The target was a DUF222 domain-containing protein from Nonomuraea.

Target sequence: MTQDGDAGVPGSLAKVLADVAAERAAQDARWGTQVLPDGTGGDRAVAESGVARHATDTAAREGALTWRHVLAEEVLEAFAETEPGRLRAELVQVAAVAVKWAQALDRRPSGRPGSTTGVPP

Starting minibinder sequence: SFEFFEEFGEYEDDPELFEEAYRLAYEIIREEIAREGGEEELSEEEIERRIEMYAYVLYRRMRRAAR

Predicted starting complex, target first:
């Protein structure tokens, strides 16, 4: 069974989720509940999601897919969404991609001073 | 409970949908390579890597559309 559930293991899902939770708690402590309109939808947002999809397609087919492509496409899909249930689902996907990317960074062998690796000594 | 089952699957992996996404990616990538004459320029490992990348992209979109 995997150790990904241990918040103390670098690169684990639990570790990144704990970091996200800590940031969210700090935000609430400083700002409290905030009220803002979504700001999503419209023809321009829909067009931009299509551009992102095309860029992602091209990169994937050329073997050049990056985390930036995946996250950008998901974010722009969220920006095109106006139905609250669907928007919430897209935001969960945006968060999941960001979390997975952070885990990948944590697991990457250190190539620079001060970097954290996902492999314990 | 019938609605719960389908809604519950929103965040779960869908192996059958992934198989469909992989098959589609396979067809698209192989056809593109054949049309461009690139089979001898790309290793099988690189071709498989591209198929897997594209399948991942297609799978995410298909999941989104099914919601």
């Amino acid at each position: 069974m995997t150790q990904d559930g241990d918040a103390g293991v670098p690169g684990s899902l639990a570790k990144v989720l704990a970091d996200v939770a800590a940031e969210r708690a700090a935000q609430d402590a400083r700002w409290g509940t905030q009220v803002l309109p979504d700001g999503t939808g419209g023809d321009r947002a829909v067009a931009e999601s299509g551009v992102a999809r095309h860029a992602t397609d091209t990169a994937a087919r050329e073997g050049a897919l990056t985390w930036r492509h995946v996250l950008a496409e998901e974010v722009l899909e969220a920006f095109a969404e106006t139905e609250p249930g669907r928007l919430r689902a897209e935001l969960v996907q945006v968060a999941a991609v960001a979390v997975k990317w952070a885990q990948a960074l944590d697991r990457r062998p250190s190539g620079r001073p001060g970097s954290t690796t996902g492999v314990p000594p | 409970s019938f609605e719960f089952f389908e809604e519950f699957g929103e965040y779960e992996d869908d192996p059958e949908l992934f198989e469909e996404a992989y098959r589609l990616a396979y067809e698209i990538i192989r056809e593109e390579i054949a049309r461009e004459g690139g089979e001898e320029e790309l290793s099988e490992e690189e071709i498989e890597r591209r198929i897997e990348m594209y399948a991942y992209v297609l799978y995410r979109r298909m999941r989104r559309a099914a919601r």

All structures and changes in binding described here were predicted by computation, and none was confirmed by measurement.

Per the model, Glu10Leu + Tyr54Ala + Arg67Glu probably impaired recognition of the target severely compared with the starting design. Binder Tyr54, in helix 2, had rested against target Asp57, Ala60 and Arg61, while loop residues Glu10 and Arg67 lay by target Ala89. The variant could not be placed reliably. Removing the large ring was a plausible cause, though the three substitutions could not be separated.

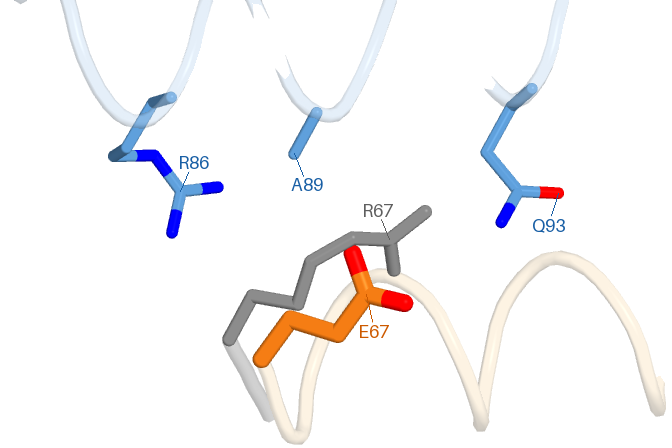
Arg67Glu near target Arg86, Ala89 and Gln93, with the old side chain in gray, the new one in orange and target residues in blue. The close-ups each come from a single predicted structure, whose polar contacts are dashed; the description keeps to bonds found in a majority of the models.

Tyr54Asp + Arg61Asp was flagged for a possible large loss of affinity, and no dependable complex emerged. In helix 2, binder Arg61 had formed salt bridges with target Asp57 and Glu73, and had both leaned on target Arg53 and hydrogen-bonded to its backbone. The substitutions put two short acids near target Asp57, likely trading attraction and ring packing for repulsion.

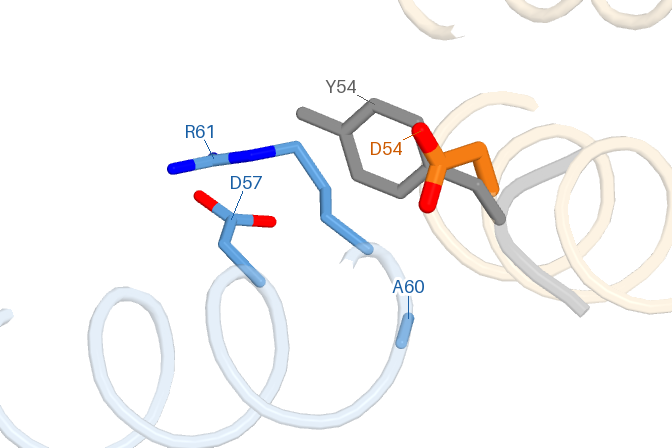
Tyr54Asp overlaid on the earlier design's pose, with target Asp57, Ala60 and Arg61.

Computationally, the binder carrying Tyr11Lys + Arg60His + Arg67Leu bound comparably to the starting design, which was kept. Lys11 lost the tyrosine's hydrogen bond to target Arg88 and its packing on Val92. His60 exchanged a salt bridge with target Glu74 for a hydrogen bond to Gln93, and Leu67 bonded through its backbone to target Arg86. The binder shifted, and gains and losses may have offset each other.

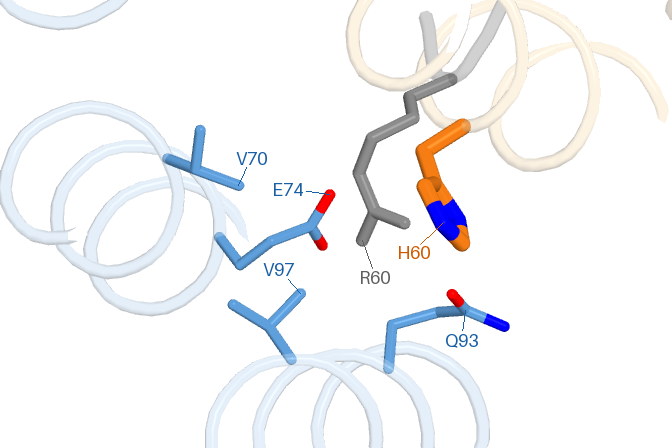
Arg60His with target Val70, Glu74, Gln93 and Val97.

The predicted binding outlook for Ile29Val + Arg50Glu was strongly negative, with no credible placement on the target. Ile29, in helix 1, had touched target Arg61. Arg50, in helix 2, had hydrogen-bonded to the backbone of target Arg61 and Glu62 and lain against Glu62 and Gly63. Glutamate cannot donate those bonds and would bring negative charge toward Glu62, making it the likelier culprit.

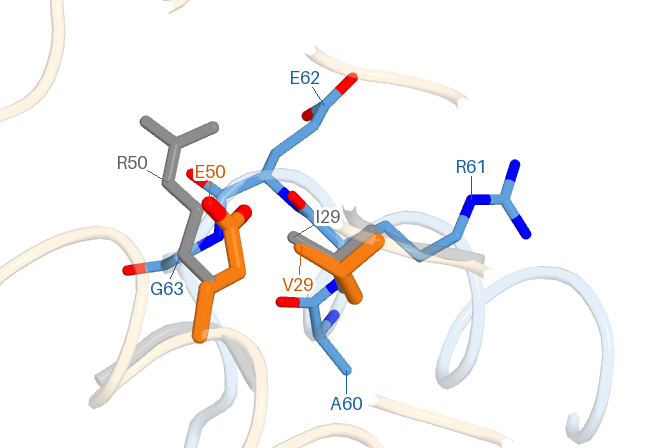
Arg50Glu and Ile29Val overlaid on the earlier design's pose, with target Ala60, Arg61, Glu62 and Gly63.

In silico, the Tyr11Phe + Met53Gln variant's affinity improved greatly, and it became the best design so far. Met53, in helix 2, had only packed against target Leu65. Gln53 kept that contact, reached target Ala60 and Gly63, and hydrogen-bonded to the backbone of Ala64 and Leu65. An amide suits such a loop, where backbone groups are free to take partners. Phe11 gave up the bond to target Arg88 but lay against Ala89 as well as Val92. Neither substitution was tested alone.

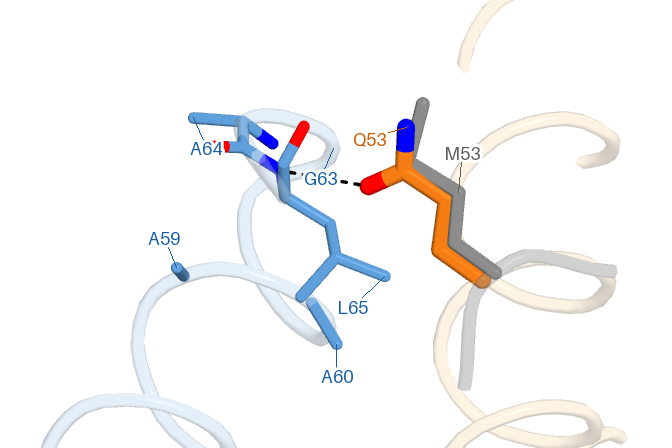
Met53Gln with target Ala59, Ala60, Gly63, Ala64 and Leu65.

According to the model, Ile29Val + Tyr54Phe + Arg67Met probably weakened recognition relative to the best design so far. Phe54 retained the tyrosine's packing, but Val29 no longer reached target Arg61. Met67 kept a backbone bond to target Arg86 while losing the salt bridge that Arg67 now made with Glu90. Binder Arg60 also lost a hydrogen bond to target Gln93, so several small losses may have added up.

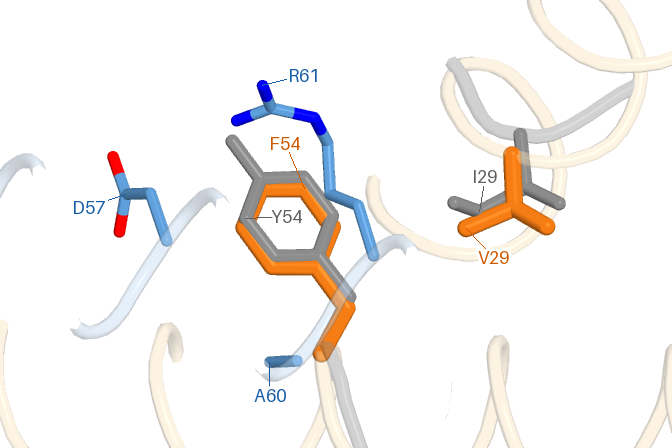
Tyr54Phe and Ile29Val with target Asp57, Ala60 and Arg61.

Tyr54His + Arg63Glu drew a flag for a possible steep drop in affinity. His54 only grazed target Asp57, Ala60 and Arg61, suggesting that a smaller, more polar ring covered this patch poorly. Glu63, in helix 2, lost the arginine's faint contact with target Gln93. Farther away, binder Phe11 came off target Ala89 and Val92.

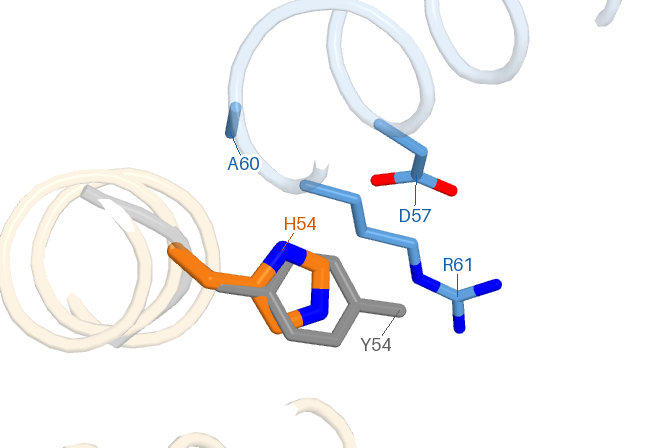
Tyr54His with target Asp57, Ala60 and Arg61.

By computation, the binder carrying Arg50Lys + Arg61Gln + Arg67Glu bound far less favorably than the best design so far, and its position was uncertain. All three arginines had been near target acids: Arg50 by Glu62, Arg61 by Asp57 and Glu73, and Arg67 by Glu90. Lysine preserved the first charge, but glutamine removed the second and glutamate reversed the third, presumably spoiling the electrostatic match.

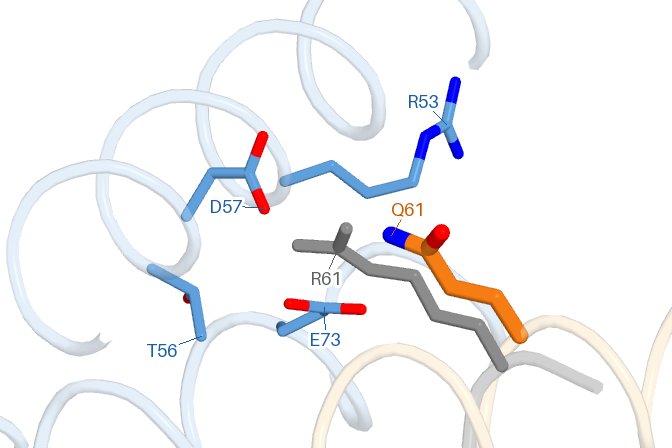
Arg61Gln overlaid on the earlier design's pose, with target Arg53, Thr56, Asp57 and Glu73.

The computed binding outlook for Asp14Asn + Gly38Leu was positive, and this variant became the best design so far. Both positions lay in binder loops, without persistent target contact before or after. Binder Arg50 regained a hydrogen bond to the backbone of target Arg61, which had lapsed with Tyr11Phe + Met53Gln. The effect may have been indirect, since contacts at the substituted sites did not explain it.

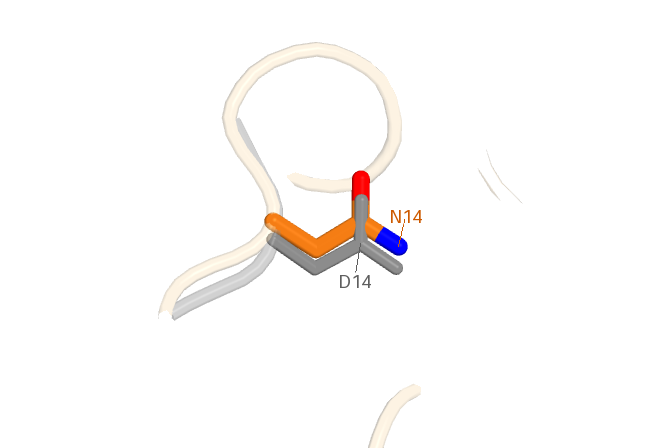
Asp14Asn, with no target residue close enough to be drawn.

In silico, affinity rose with Phe2Tyr + Glu10Asp + Glu32Asp, and all three were carried forward. Asp32, in helix 1, held the salt bridge to target Arg61 with a shorter side chain. Loop position 2 stayed clear of the target, and Asp10 lost a marginal contact with target Ala89. Binder Arg35 came near target Arg61, a like charge. These contacts offered no clear reason for the gain.

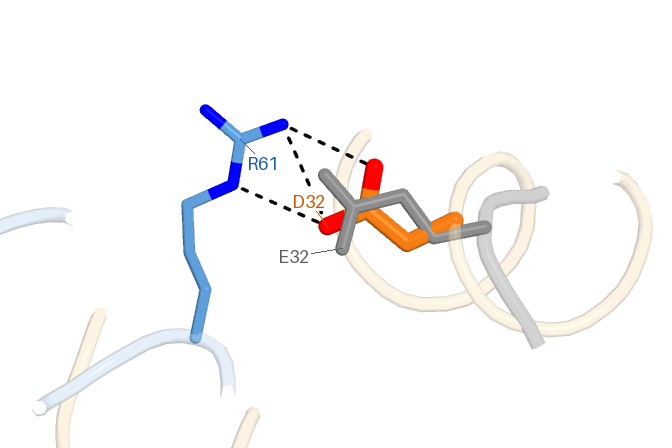
Glu32Asp with target Arg61.

Per the model, Asp32Tyr + Arg61Lys probably damaged recognition badly. Tyr32 lay against target Arg61 but could not form the salt bridge. Lys61 still touched target Arg53 and paired with Asp57, yet lost Glu73 and the backbone bond to Arg53. The binder shifted and its Phe11 disengaged. Arginine's broad guanidinium group can serve several partners at once, which lysine's single amine apparently could not do here.

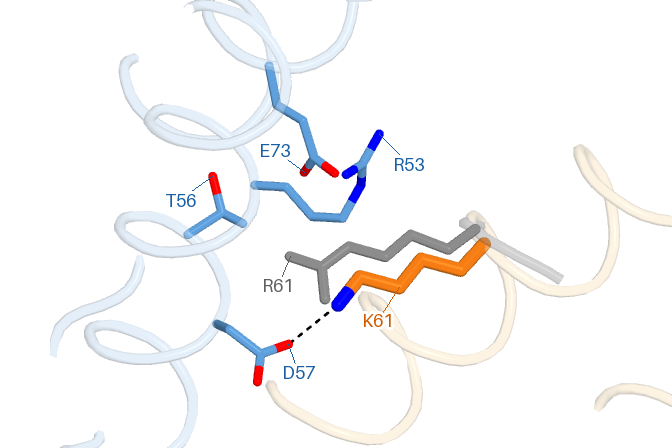
Arg61Lys with target Arg53, Thr56, Asp57 and Glu73.

Ile28Glu + Arg64Met was flagged for a possible loss of affinity. In helix 1, Glu28 turned a glancing contact with target Arg61 into a salt bridge. In helix 2, however, Arg64 had paired with target Glu73, Glu74, Glu77 and Glu90, whereas Met64 merely packed against Ala89, Glu90 and Gln93. Binder Phe11 also lost its packing. The new ion pair seemingly could not make up for removing a positive charge from that acidic cluster.

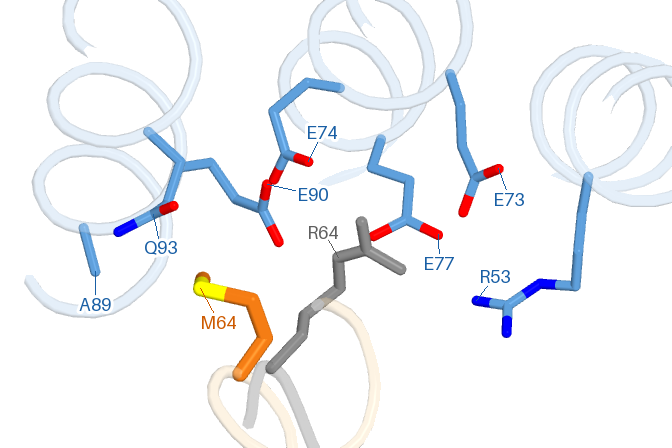
Arg64Met with target Arg53, Glu73, Glu74, Glu77, Ala89, Glu90 and Gln93.

Computationally, the binder carrying Arg50Trp + Arg61Asp + Arg64Tyr bound much worse than the best design so far, yielding no trustworthy complex. The substitutions removed the arginine that bonded to the target's Arg61 backbone and both arginines that paired with target Glu73. Aromatic rings could not replace the charges, and the new aspartate was probably repelled by target Asp57 and Glu73.

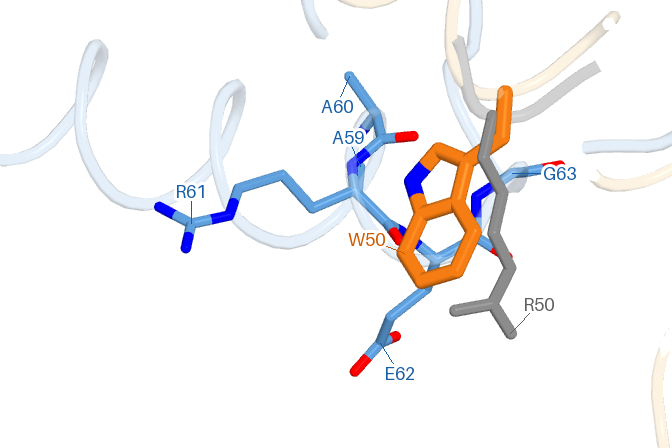
Arg50Trp overlaid on the earlier design's pose, with target Ala59, Ala60, Arg61, Glu62 and Gly63.

For Phe11Pro + Tyr54His, the modelled binding outlook was sharply negative. Pro11 lost the packing against target Ala89 and Val92, and His54 kept only target Arg61 from the tyrosine's patch. A new contact between binder Phe8 and target Trp67 evidently did not compensate. Histidine at 54 had again accompanied a large predicted loss, although never as the sole substitution.

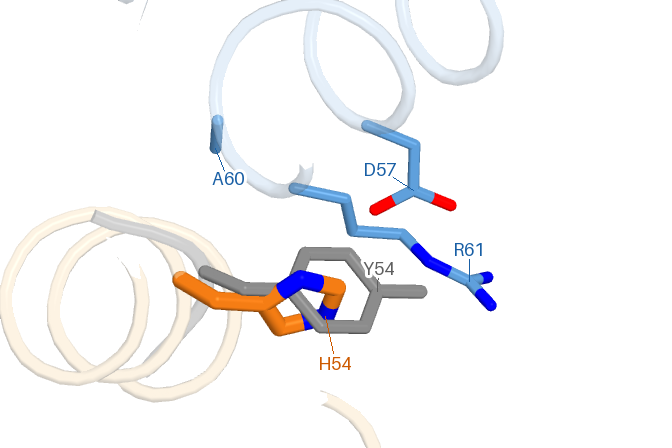
Tyr54His beside target Asp57, Ala60 and Arg61.

In silico, the Glu6Arg + Phe11Tyr + Ile29Val variant's affinity was on par with the best design so far, which was retained. Loop position 6 remained away from the target. Tyr11 recovered its bond to target Arg88 and kept Val92. Val29 lost target Arg61, but neighboring binder Ile28 packed there instead. This tolerance suggested that Gln53 had contributed more than Phe11 to their joint gain, and that Arg50Glu had driven the loss when paired with Ile29Val.

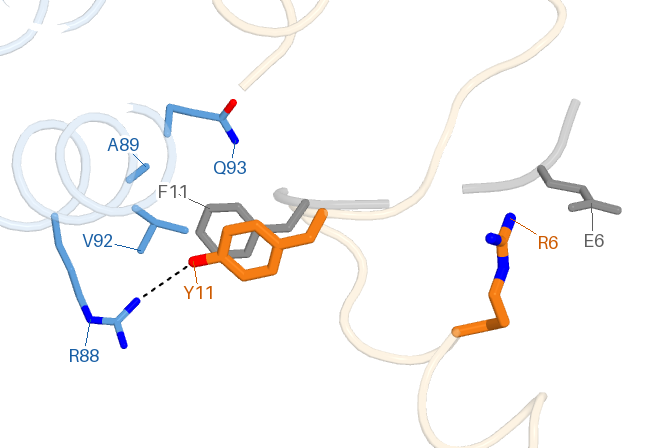
Phe11Tyr and Glu6Arg with target Arg88, Ala89, Val92 and Gln93.

The model indicated that Arg50Trp + Arg60Tyr probably impaired recognition greatly. Trp50 lay against target Glu62 and Gly63 without the backbone bond to Arg61. Arg60, in helix 2, had touched target Val70, paired with Glu74 and hydrogen-bonded to Gln93, while Tyr60 only rested on Gln93. Binder Gln53 also lost its hold on target Ala60, Gly63 and Ala64, perhaps because the bulky indole disturbed the fit at that loop.

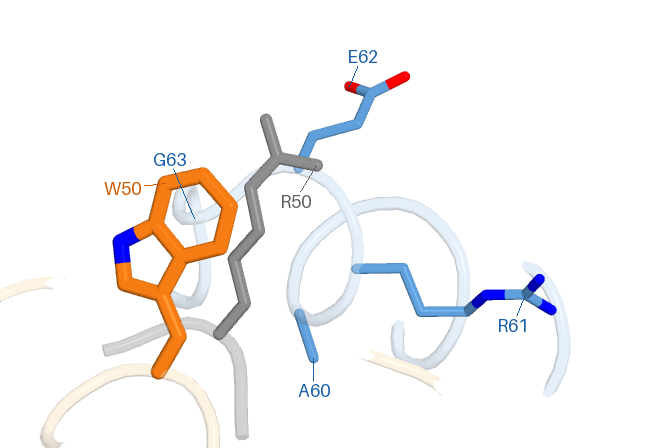
Arg50Trp with target Ala60, Arg61, Glu62 and Gly63.

Phe11His + Arg49Lys + Arg50Asp was flagged for a possible major affinity loss, and no reliable arrangement was found. Phe11 had covered nonpolar target Ala89 and Val92, while Arg49 and Arg50 in helix 2 had bonded to the backbone of target Gly63 and Arg61, respectively. As with glutamate earlier, an acid at 50 would lose that bond and face target Glu62, though the other substitutions may have contributed.

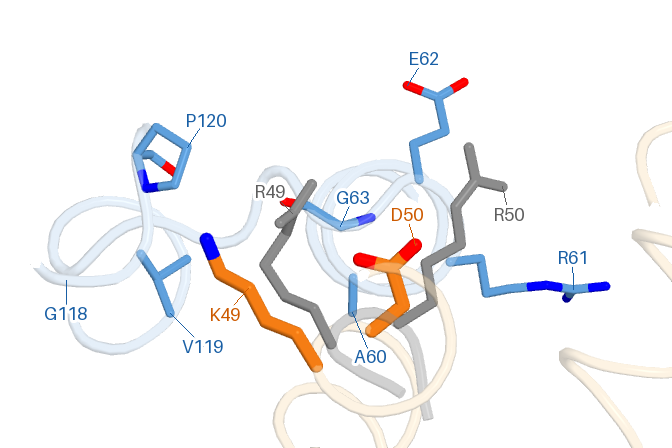
Arg50Asp and Arg49Lys overlaid on the earlier design's pose, with target Ala60, Arg61, Glu62, Gly63 and Val119.

Computationally, the binder carrying Arg50Pro + Arg61Gln bound far less favorably than the best design so far and could not be positioned with confidence. Proline could not reproduce the arginine's bond to the target's Arg61 backbone and may have distorted helix 2. Neutral Gln61 could not form salt bridges with target Asp57 and Glu73.

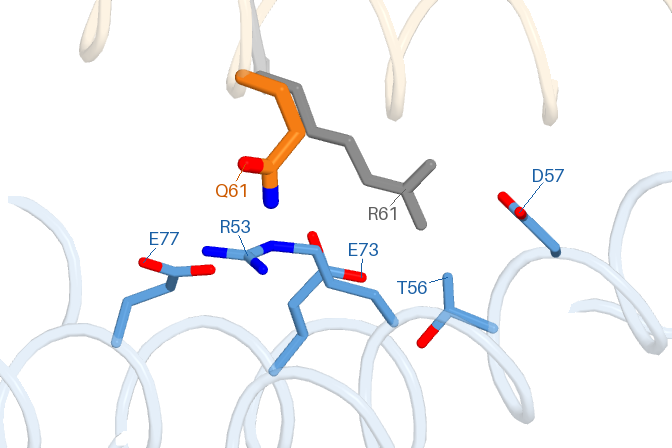
Arg61Gln overlaid on the earlier design's pose, with target Arg53, Thr56, Asp57, Glu73 and Glu77.

The best design overall carried Phe2Tyr + Glu10Asp + Tyr11Phe + Asp14Asn + Glu32Asp + Gly38Leu + Met53Gln. It was predicted to bind far better than the starting design, with a confidently modelled interface.

Final sequence: SYEFFEEFGDFEDNPELFEEAYRLAYEIIREDIAREGLEEELSEEEIERRIEQYAYVLYRRMRRAAR

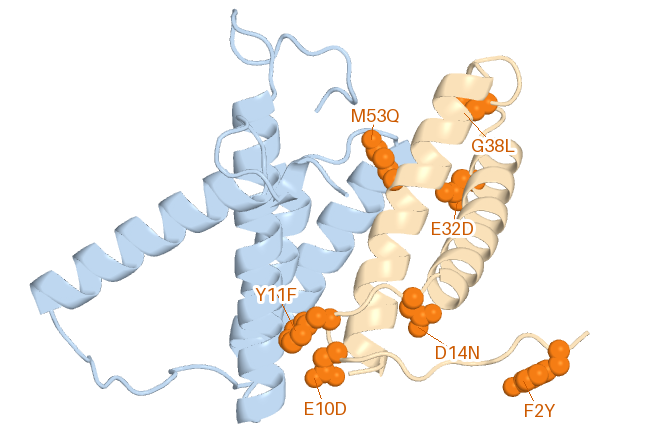
The final complex, with the target in pale blue, the binder in pale orange and side chains that differ from the start as orange spheres.

For this target, the predictions favored an interface carried by binder helix 2, with arginines facing the target's acids: Arg61 toward Asp57 and Glu73, and Arg64 toward Glu73, Glu74, Glu77 and Glu90. Binder Arg60 and the terminal Arg67 added salt bridges but were replaceable in one early variant. Around the target's Arg61 to Leu65 stretch, the favored side chains were backbone hydrogen-bond partners, namely binder Arg49, Arg50 and Gln53.

The predictions also favored a large aromatic ring at binder position 54, preferably tyrosine, over target Asp57, Ala60 and Arg61. Phenylalanine or tyrosine at 11 suited target Val92, and an acid at 32 suited target Arg61. Binder Tyr56 and Val57 supplied nonpolar packing around target Leu65 but were never varied.

Changes to avoid were acids at binder positions 50, 54 or 61, small residues or histidine at 54, and loss of the charge at 64. Every variant that replaced binder Arg50 or Arg61, even with lysine, was predicted to bind far worse. Because substitutions always came in groups, these preferences remained inferences.